Biochemist: The target is the heterocyst frequency control protein PatD, from unclassified Coleofasciculus.
Target sequence: MLAPSQSQHYQKFQQALEQLYDRMASPDLEVATILEPFQAVKQLYYDRIASLSADNIAPDFTSRWQSVQTEIHKQIRLLETDMMLLQASRSSATFNSRASGIRDRLNTLIQYCQSLLQF
Starting binder: IIIIIIIFDDRDSSEFREALKIFKSLDKENEKEVLRELVNALGNELPDYAYYAQELREYVEEADDDDDEDAILIFLLLFNLFRAFDFDFFSAA

Predicted structure:
Amino acid sequence: MLAPSQSQHYQKFQQALEQLYDRMASPDLEVATILEPFQAVKQLYYDRIASLSADNIAPDFTSRWQSVQTEIHKQIRLLETDMMLLQASRSSATFNSRASGIRDRLNTLIQYCQSLLQF
Amino acid sequence: IIIIIIIFDDRDSSEFREALKIFKSLDKENEKEVLRELVNALGNELPDYAYYAQELREYVEEADDDDDEDAILIFLLLFNLFRAFDFDFFSAA
């Protein structure tokens, strides 16, 4: 369904998401420690994923692919918002709650990547 | 704060800068009222994101009127949320 180069882009994107997820699960979590992994996720998304054209997607799968791409875009924009709110957290309880929400969003993004990489 | 600014650098910077310029032209009292109106619009137009509207409503009221950093951060959050759903940010103001 995806061309090999497109499939490689989604694989690398999923790997970056998993690395950020692992950092978000760290017991020593601080906002400063997630900046680089988060920037890596954004860079791969905007440089390699968001730039993909429907013209290069098999016609039978274009609608499904576009639906998932739209959801990935929304989740990335919400992830950006979540990171800003995490930085603005005033208590450890709020910080931990927001960090948990970010991990859930990362899992959703990983599931979207896996769905596109299936066959 | 600097981390958040870096986050917005690549894709919406021209549109964001235009919107921010308009926002910063307001008096401080008008800034807070505009932020309240935008938060209310977020909650009314995007009810699935009531969590973000509630969080931002509290932040607007807790922010120091003399501290531009809080106002700018709240504005960035609102801009990003409205843009995520292709909602015209300027029509909400």
């Amino acid at each position: 369904m995806l061309a090999p180069s497109q499939s490689q882009h989604y694989q690398k994107f999923q790997q970056a998401l998993e690395q950020l997820y692992d950092r978000m699960a760290s017991p020593d979590l601080e906002v400063a420690t997630i900046l680089e992994p988060f920037q890596a996720v954004k860079q791969l998304y905007y440089d390699r994923i968001a730039s993909l054209s429907a013209d290069n997607i098999a016609p039978d799968f274009t609608s499904r692919w576009q639906s998932v791409q739209t959801e990935i875009h929304k989740q990335i924009r919400l992830l950006e918002t979540d990171m800003m709110l995490l930085q603005a957290s005033r208590s450890s309880a709020t910080f931990n709650s927001r960090a948990s929400g970010i991990r859930d969003r990362l899992n959703t993004l990983i599931q979207y990547c896996q769905s596109l990489l299936q066959f | 704060i600097i981390i958040i600014i870096i986050i917005f650098d690549d894709r919406d910077s021209s549109e964001f800068r235009e919107a921010l310029k308009i926002f910063k032209s307001l008096d401080k009292e008008n800034e807070k009222e505009v932020l309240r109106e935008l938060v209310n619009a977020l909650g009314n137009e995007l009810p699935d994101y009531a969590y973000y509207a509630q969080e931002l409503r509290e932040y607007v009221e807790e922010a120091d009127d003399d501290d531009d950093e809080d106002a700018i951060l709240i504005f960035l959050l609102l801009f990003n949320l409205f843009r995520a759903f292709d909602f015209d940010f300027f029509s909400a103001a």
Structures and effects here are all computed, not measured: each effect comes from how a structure prediction model scores the interface.
The first variant combines I4->F in the binder's helix 1 with D64->E in a loop. What did the old residues touch, and what happens?

Structural biologist: In the parent, the model can't place the binder on the target with confidence, so neither residue has a contact we can trust. The variant is predicted to leave binding about unchanged, and its placement is just as uncertain. Both mutations are mild in kind: Phe is still hydrophobic, and Glu keeps Asp's negative charge. The starting design stays the parent.

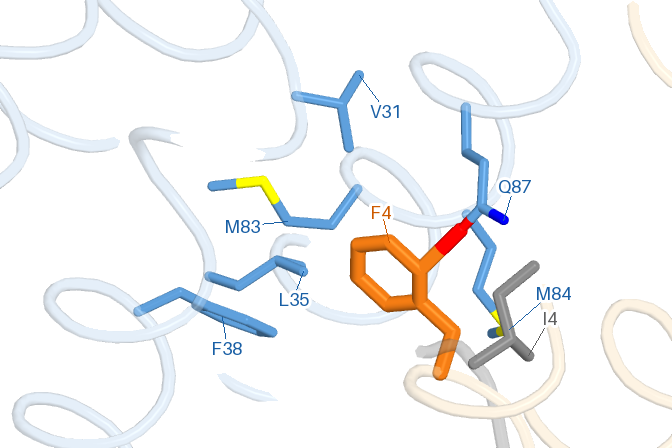
Close-up of I4->F, with the old side chain in gray, the new one in orange and target residues V31, L35, F38, M83, M84 and Q87 in blue. Here and below, any dashes link polar atoms that lie close in one sampled model; the text counts only contacts that most of the models share.

Biochemist: Next, I6->R in helix 1 plus Y49->W in helix 4.

Structural biologist: Again, the old residues have no reliable contacts. This pair is predicted to impair binding, and the starting design is kept. Arg puts a positive charge where a greasy side chain was, while Trp is a larger aromatic. With no dependable pose, the contacts can't say which mutation hurts.

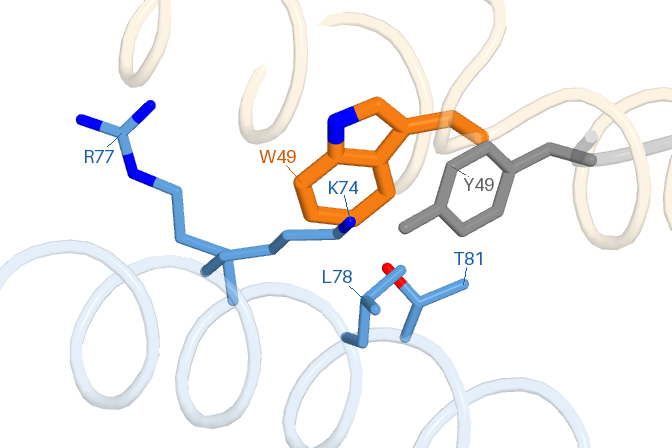
Close-up of Y49->W, with target residues K74, R77, L78 and T81.

Biochemist: What if I4->F returns, now with R11->E in the loop after helix 1?

Structural biologist: The parent is still the starting design, so the old contacts remain unknown. The calculation sees essentially no difference, and the parent stands. R11->E reverses a charge, yet no trustworthy contact appears that would show what either residue does.

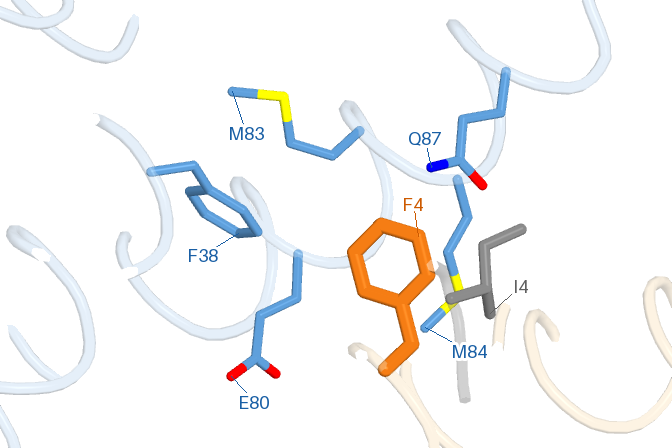
Close-up of I4->F in the variant that also carries R11->E, with target residues F38, E80, M83, M84 and Q87.

Biochemist: Then I3->F in helix 1 with E55->F in helix 4, two aromatics at once.

Structural biologist: Neither old residue can be assigned a partner. The variant is disfavored by the calculation and is not carried forward. E55->F also removes a negative charge, but the uncertain pose leaves the cause open.

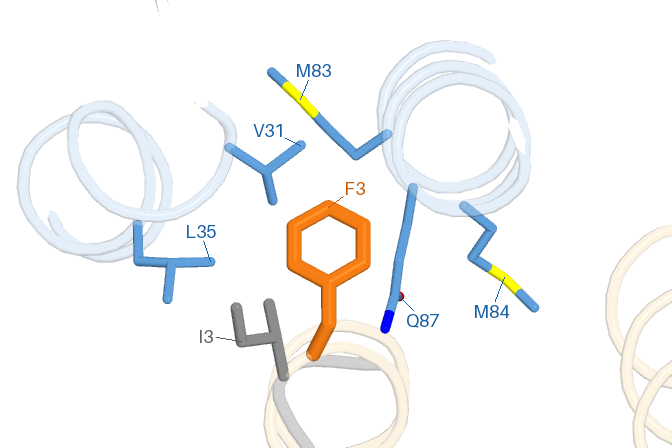
Close-up of I3->F, with target residues V31, L35, M83, M84 and Q87.

Biochemist: And trimming side chains: I7->V at the end of helix 1, with F8->A in the loop beside it?

Structural biologist: Both start without a reliable contact. Predicted binding stays about level, so the parent is unchanged. That doesn't show these positions are unimportant. If the binder isn't confidently docked, losing bulk there may simply go unnoticed.

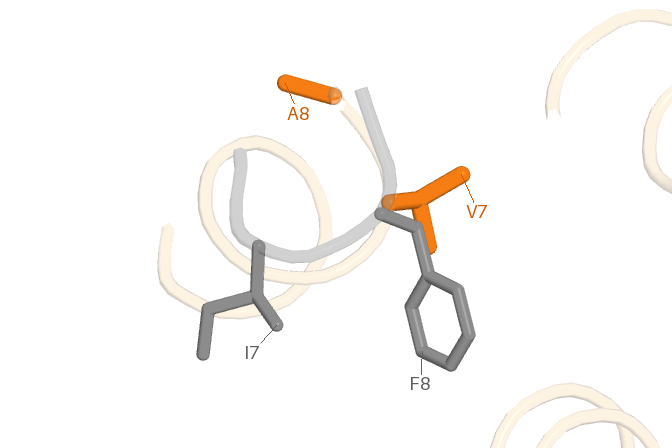
Close-up of I7->V and F8->A, with the old binder laid onto the new pose and no target residue close enough to be drawn.

Biochemist: Now D12->K in the loop and E62->W in helix 4. Both remove a negative charge.

Structural biologist: The old residues have no dependable contacts. The variant comes out roughly equal to the parent, which is retained. Neither K12 nor W62 holds a lasting contact with the target, which fits the lack of effect.

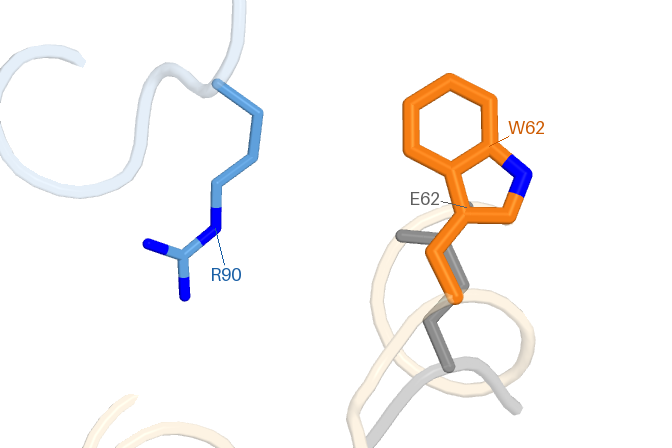
Close-up of E62->W, with target residue R90.

Biochemist: Position 3 again, this time I3->K, together with E55->Y.

Structural biologist: The parent offers no reliable contacts at either site. The pair is predicted to impair binding, so the starting design remains. Position 3 has now been tried as both Phe and Lys, but each time alongside an aromatic at 55, so neither position can be blamed alone.

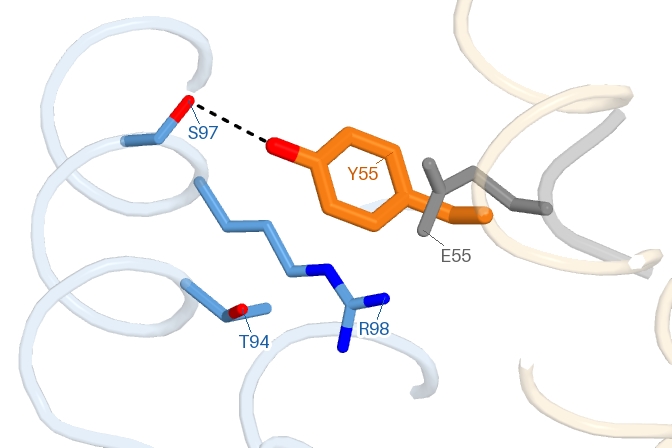
Close-up of E55->Y, with target residues T94, S97 and R98.

Biochemist: How about I6->K in helix 1 with A53->L in helix 4?

Structural biologist: Here too the old contacts are undefined. The calculation disfavors the variant, and the parent is kept. It's the second variant with a positive charge at position 6 to fare worse, though each had a partner mutation. No confident contact explains the result.

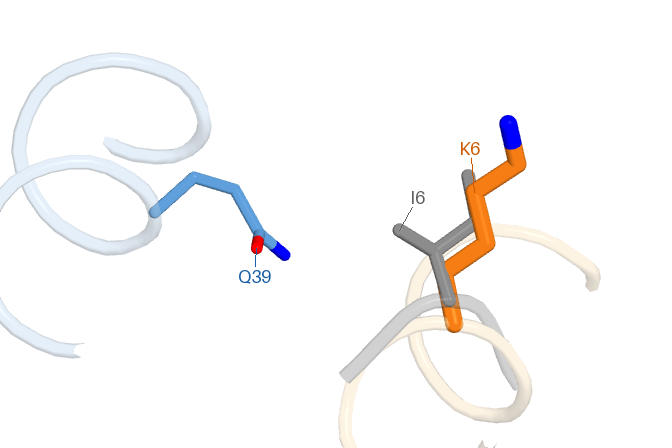
Close-up of I6->K, with target residue Q39.

Biochemist: Take the earlier pair I4->F + R11->E and add L81->I in helix 5.

Structural biologist: None of the three old residues has a trustworthy contact. Binding is predicted to be worse than the parent's, so the starting design stays. The comparison is useful: the same pair without L81->I was about neutral, so L81->I looks like the harmful addition in this background. The pose is too uncertain to show why so small a change in shape would matter.

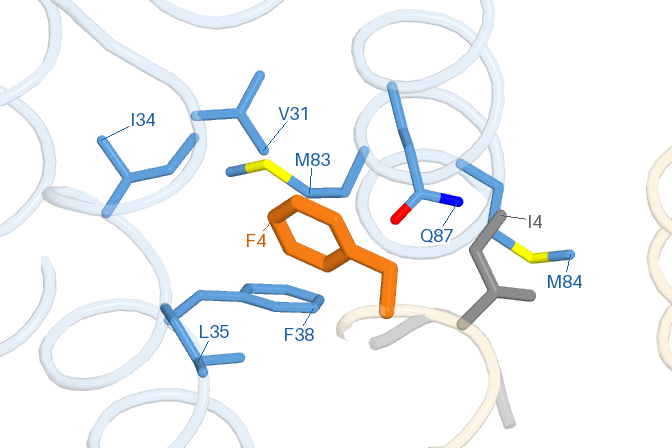
Close-up of I4->F in the variant that also carries R11->E and L81->I, with target residues V31, I34, L35, F38, M83, M84 and Q87.

Biochemist: Next comes I4->V in helix 1 with N80->H in helix 5.

Structural biologist: From a parent with no reliable contacts, this variant is predicted to improve binding and becomes the new parent. Contacts can now be read. V4 only grazes the target's Q87. H80 does more: its side chain hydrogen-bonds to the backbone of R77 and to E80, and packs against both residues. A polar aromatic ring plausibly suits this mixed surface, though the two mutations weren't separated.

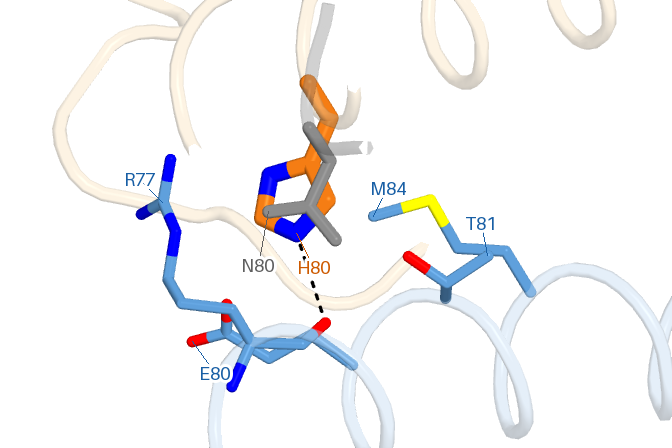
Close-up of N80->H, with target residues R77, E80, T81 and M84.

Biochemist: On that parent, consider I6->V, Y51->L, Y59->F and F85->Y. What do the old residues do?

Structural biologist: I6 packs against the target's L35 and F38, Y59 against A88, and F85 against L78. Y51 makes only slight contact with R98. The variant is predicted to impair binding, and the V4/H80 parent is kept. The confident placement is lost, so none of the four new side chains has a contact to interpret, and the fault can't be assigned.

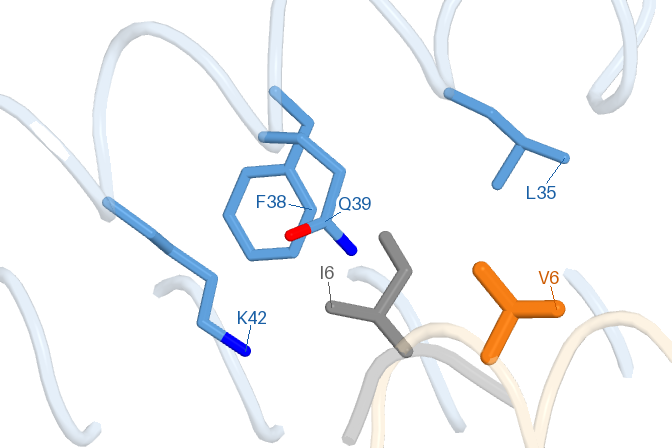
Close-up of I6->V, with target residues L35, F38, Q39 and K42.

Biochemist: Another set of four: L46->S in a loop, Y49->F in helix 4, and L77->M and A84->L in helix 5.

Structural biologist: In the parent, L46 has no lasting contact, Y49 packs on L78, L77 on T81, M84 and L85, and A84 on R77. The calculation favors this variant, which becomes the parent. M77 keeps all three of L77's partners, and L84 reaches L78 as well as R77. S46 and F49 make no steady contact. Elsewhere, the binder's E55 now packs on L85 and H80 gains a bond to R77, while I6 loses L35. The larger hydrophobic side chain at 84 may help, but the set was tested only as a whole.

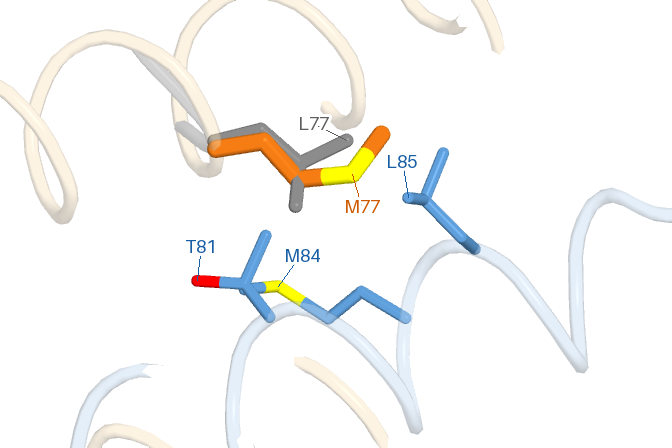
Close-up of L77->M, with target residues T81, M84 and L85.

Biochemist: Now I2->N just before helix 1, V4->F within it, and R83->Q in helix 5.

Structural biologist: I2 and V4 have no steady contacts in this parent, and R83 barely meets the target's R77. The variant is predicted to improve binding and is carried forward. N2 hydrogen-bonds to the backbone of M84 and packs on M84 and Q87. F4 settles among V31, I34, L35, F38, M83, M84 and Q87. Q83 has no lasting contact, but a positive charge near R77 is gone. The clearest inference is that a large aromatic suits this mostly hydrophobic patch, although the three mutations came together.

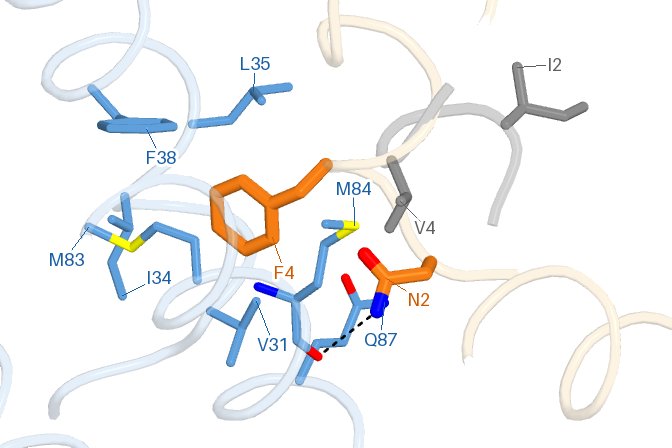
Close-up of V4->F and I2->N, with target residues V31, I34, L35, F38, M83, M84 and Q87.

Biochemist: What about D9->W in the loop, with M77->T and L81->Q in helix 5?

Structural biologist: D9 touches nothing steadily, M77 packs on T81, M84 and L85, and L81 packs on T81. Binding is predicted to be far worse, and the parent stands. The confident pose disappears. Two hydrophobic contact residues have become polar, which probably weakens the packing, but D9->W may contribute too.

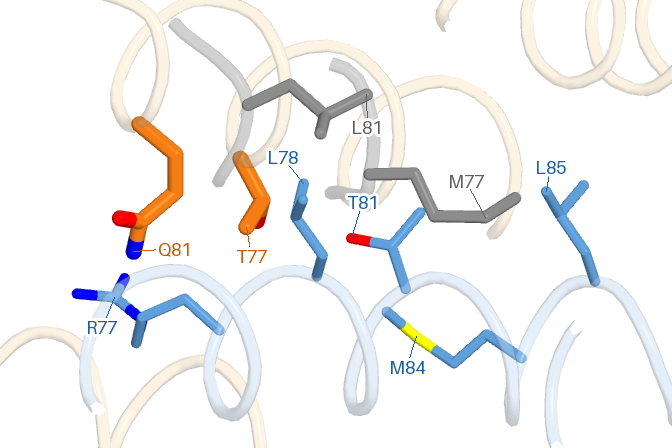
Close-up of L81->Q and M77->T, with the variant laid onto the earlier design's pose and target residues R77, L78, T81, M84 and L85.

Biochemist: Then E55->M and L56->F, neighbors in helix 4.

Structural biologist: E55 packs on L85 and forms a salt bridge with the target's R98; L56 only brushes L85. The pair is disfavored by the calculation, so the parent is retained. M55 still packs on L85, and F56 packs on T81 and L85, but the salt bridge is gone. Losing that charge pairing is a likely cost that the added greasy contact doesn't repay.

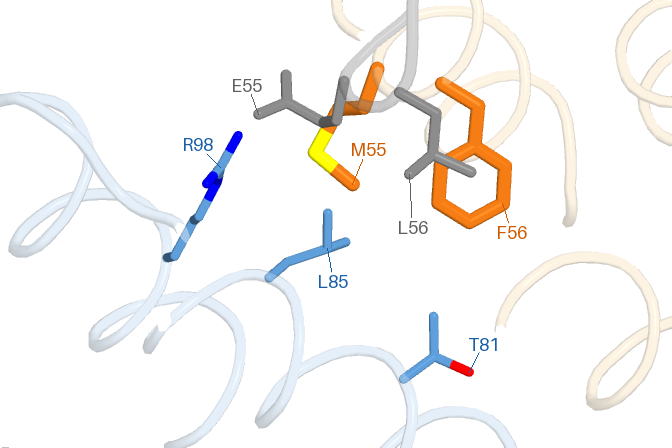
Close-up of E55->M and L56->F, with target residues T81, L85 and R98.

Biochemist: And two lysines in helix 4, D48->K and Y52->K?

Structural biologist: D48 barely meets K74. Y52 is busier, packing on L78, T81 and L85 and hydrogen-bonding to D82 and R105. The variant is predicted to improve binding and replaces the parent. K48 forms a salt bridge with E71, and K52 forms one with D82, bonds to T81 and still packs on L78. Pairing with these acids plausibly outweighs the drawback of sitting near K74 and R105, which are also positive. Helix 1 shifts as well, with I7 now meeting K42 and E80.

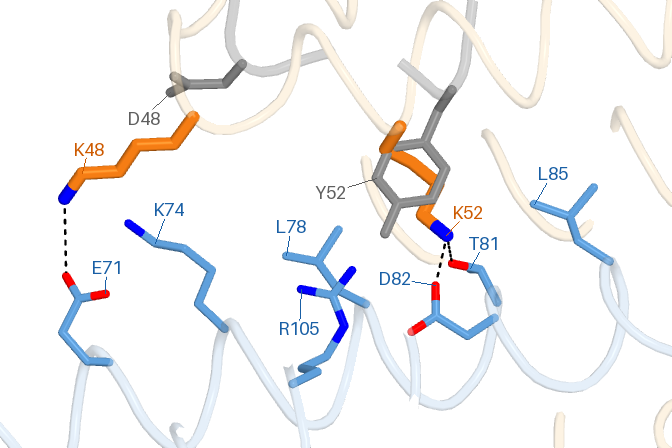
Close-up of Y52->K and D48->K, with target residues E71, K74, L78, T81, D82, L85 and R105.

Biochemist: So which design is best overall?

Structural biologist: This last one. It is predicted to bind far better than the start, with a confidently placed interface.
Final binder: INIFIIIFDDRDSSEFREALKIFKSLDKENEKEVLRELVNALGNESPKFAYKAQELREYVEEADDDDDEDAILIFLMLFHLFQLFDFDFFSAA

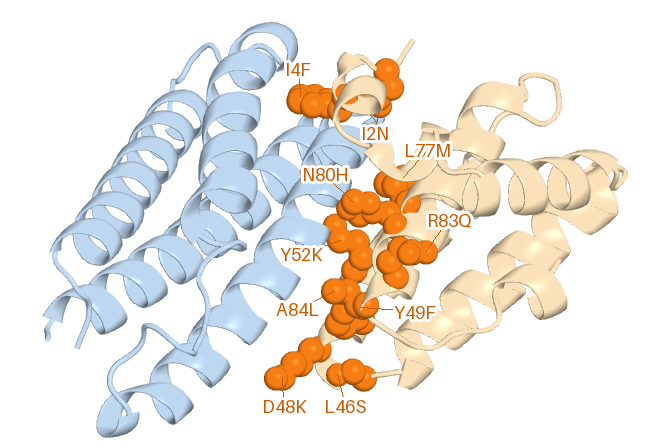
The whole final complex, with the target in pale blue, the binder in pale orange and the side chains that differ from the start as orange spheres.

Biochemist: What, then, does this target want from a binder?

Structural biologist: The predictions favor a hydrophobic helix 1, with Phe at 4 against V31, I34, L35, M83 and M84, and Asn at 2 reaching the backbone of M84. Phe at 4 did nothing evident while the pose was uncertain, so its value seems to depend on context. Ile is the safer choice at 3 and 6, where every replacement tried came in a losing variant, always with partners.

In helix 5, keep 77 and 81 hydrophobic: Met or Leu at 77, and Leu rather than Ile at 81. Leu at 84 and His at 80 serve the area around R77, with His also bonding to E80.

In helix 4, Lys at 48 and 52 answers the acids E71 and D82. Keep Glu at 55: Phe, Tyr and Met all appeared in losing pairs, though in the final model its link to R98 is no longer seen and it sits near D82, a like charge.

Avoid polar side chains at 77 and 81, and be wary of positive charge at 6. Most of these mutations were tested in groups, so single changes would be the way to learn what each contributes.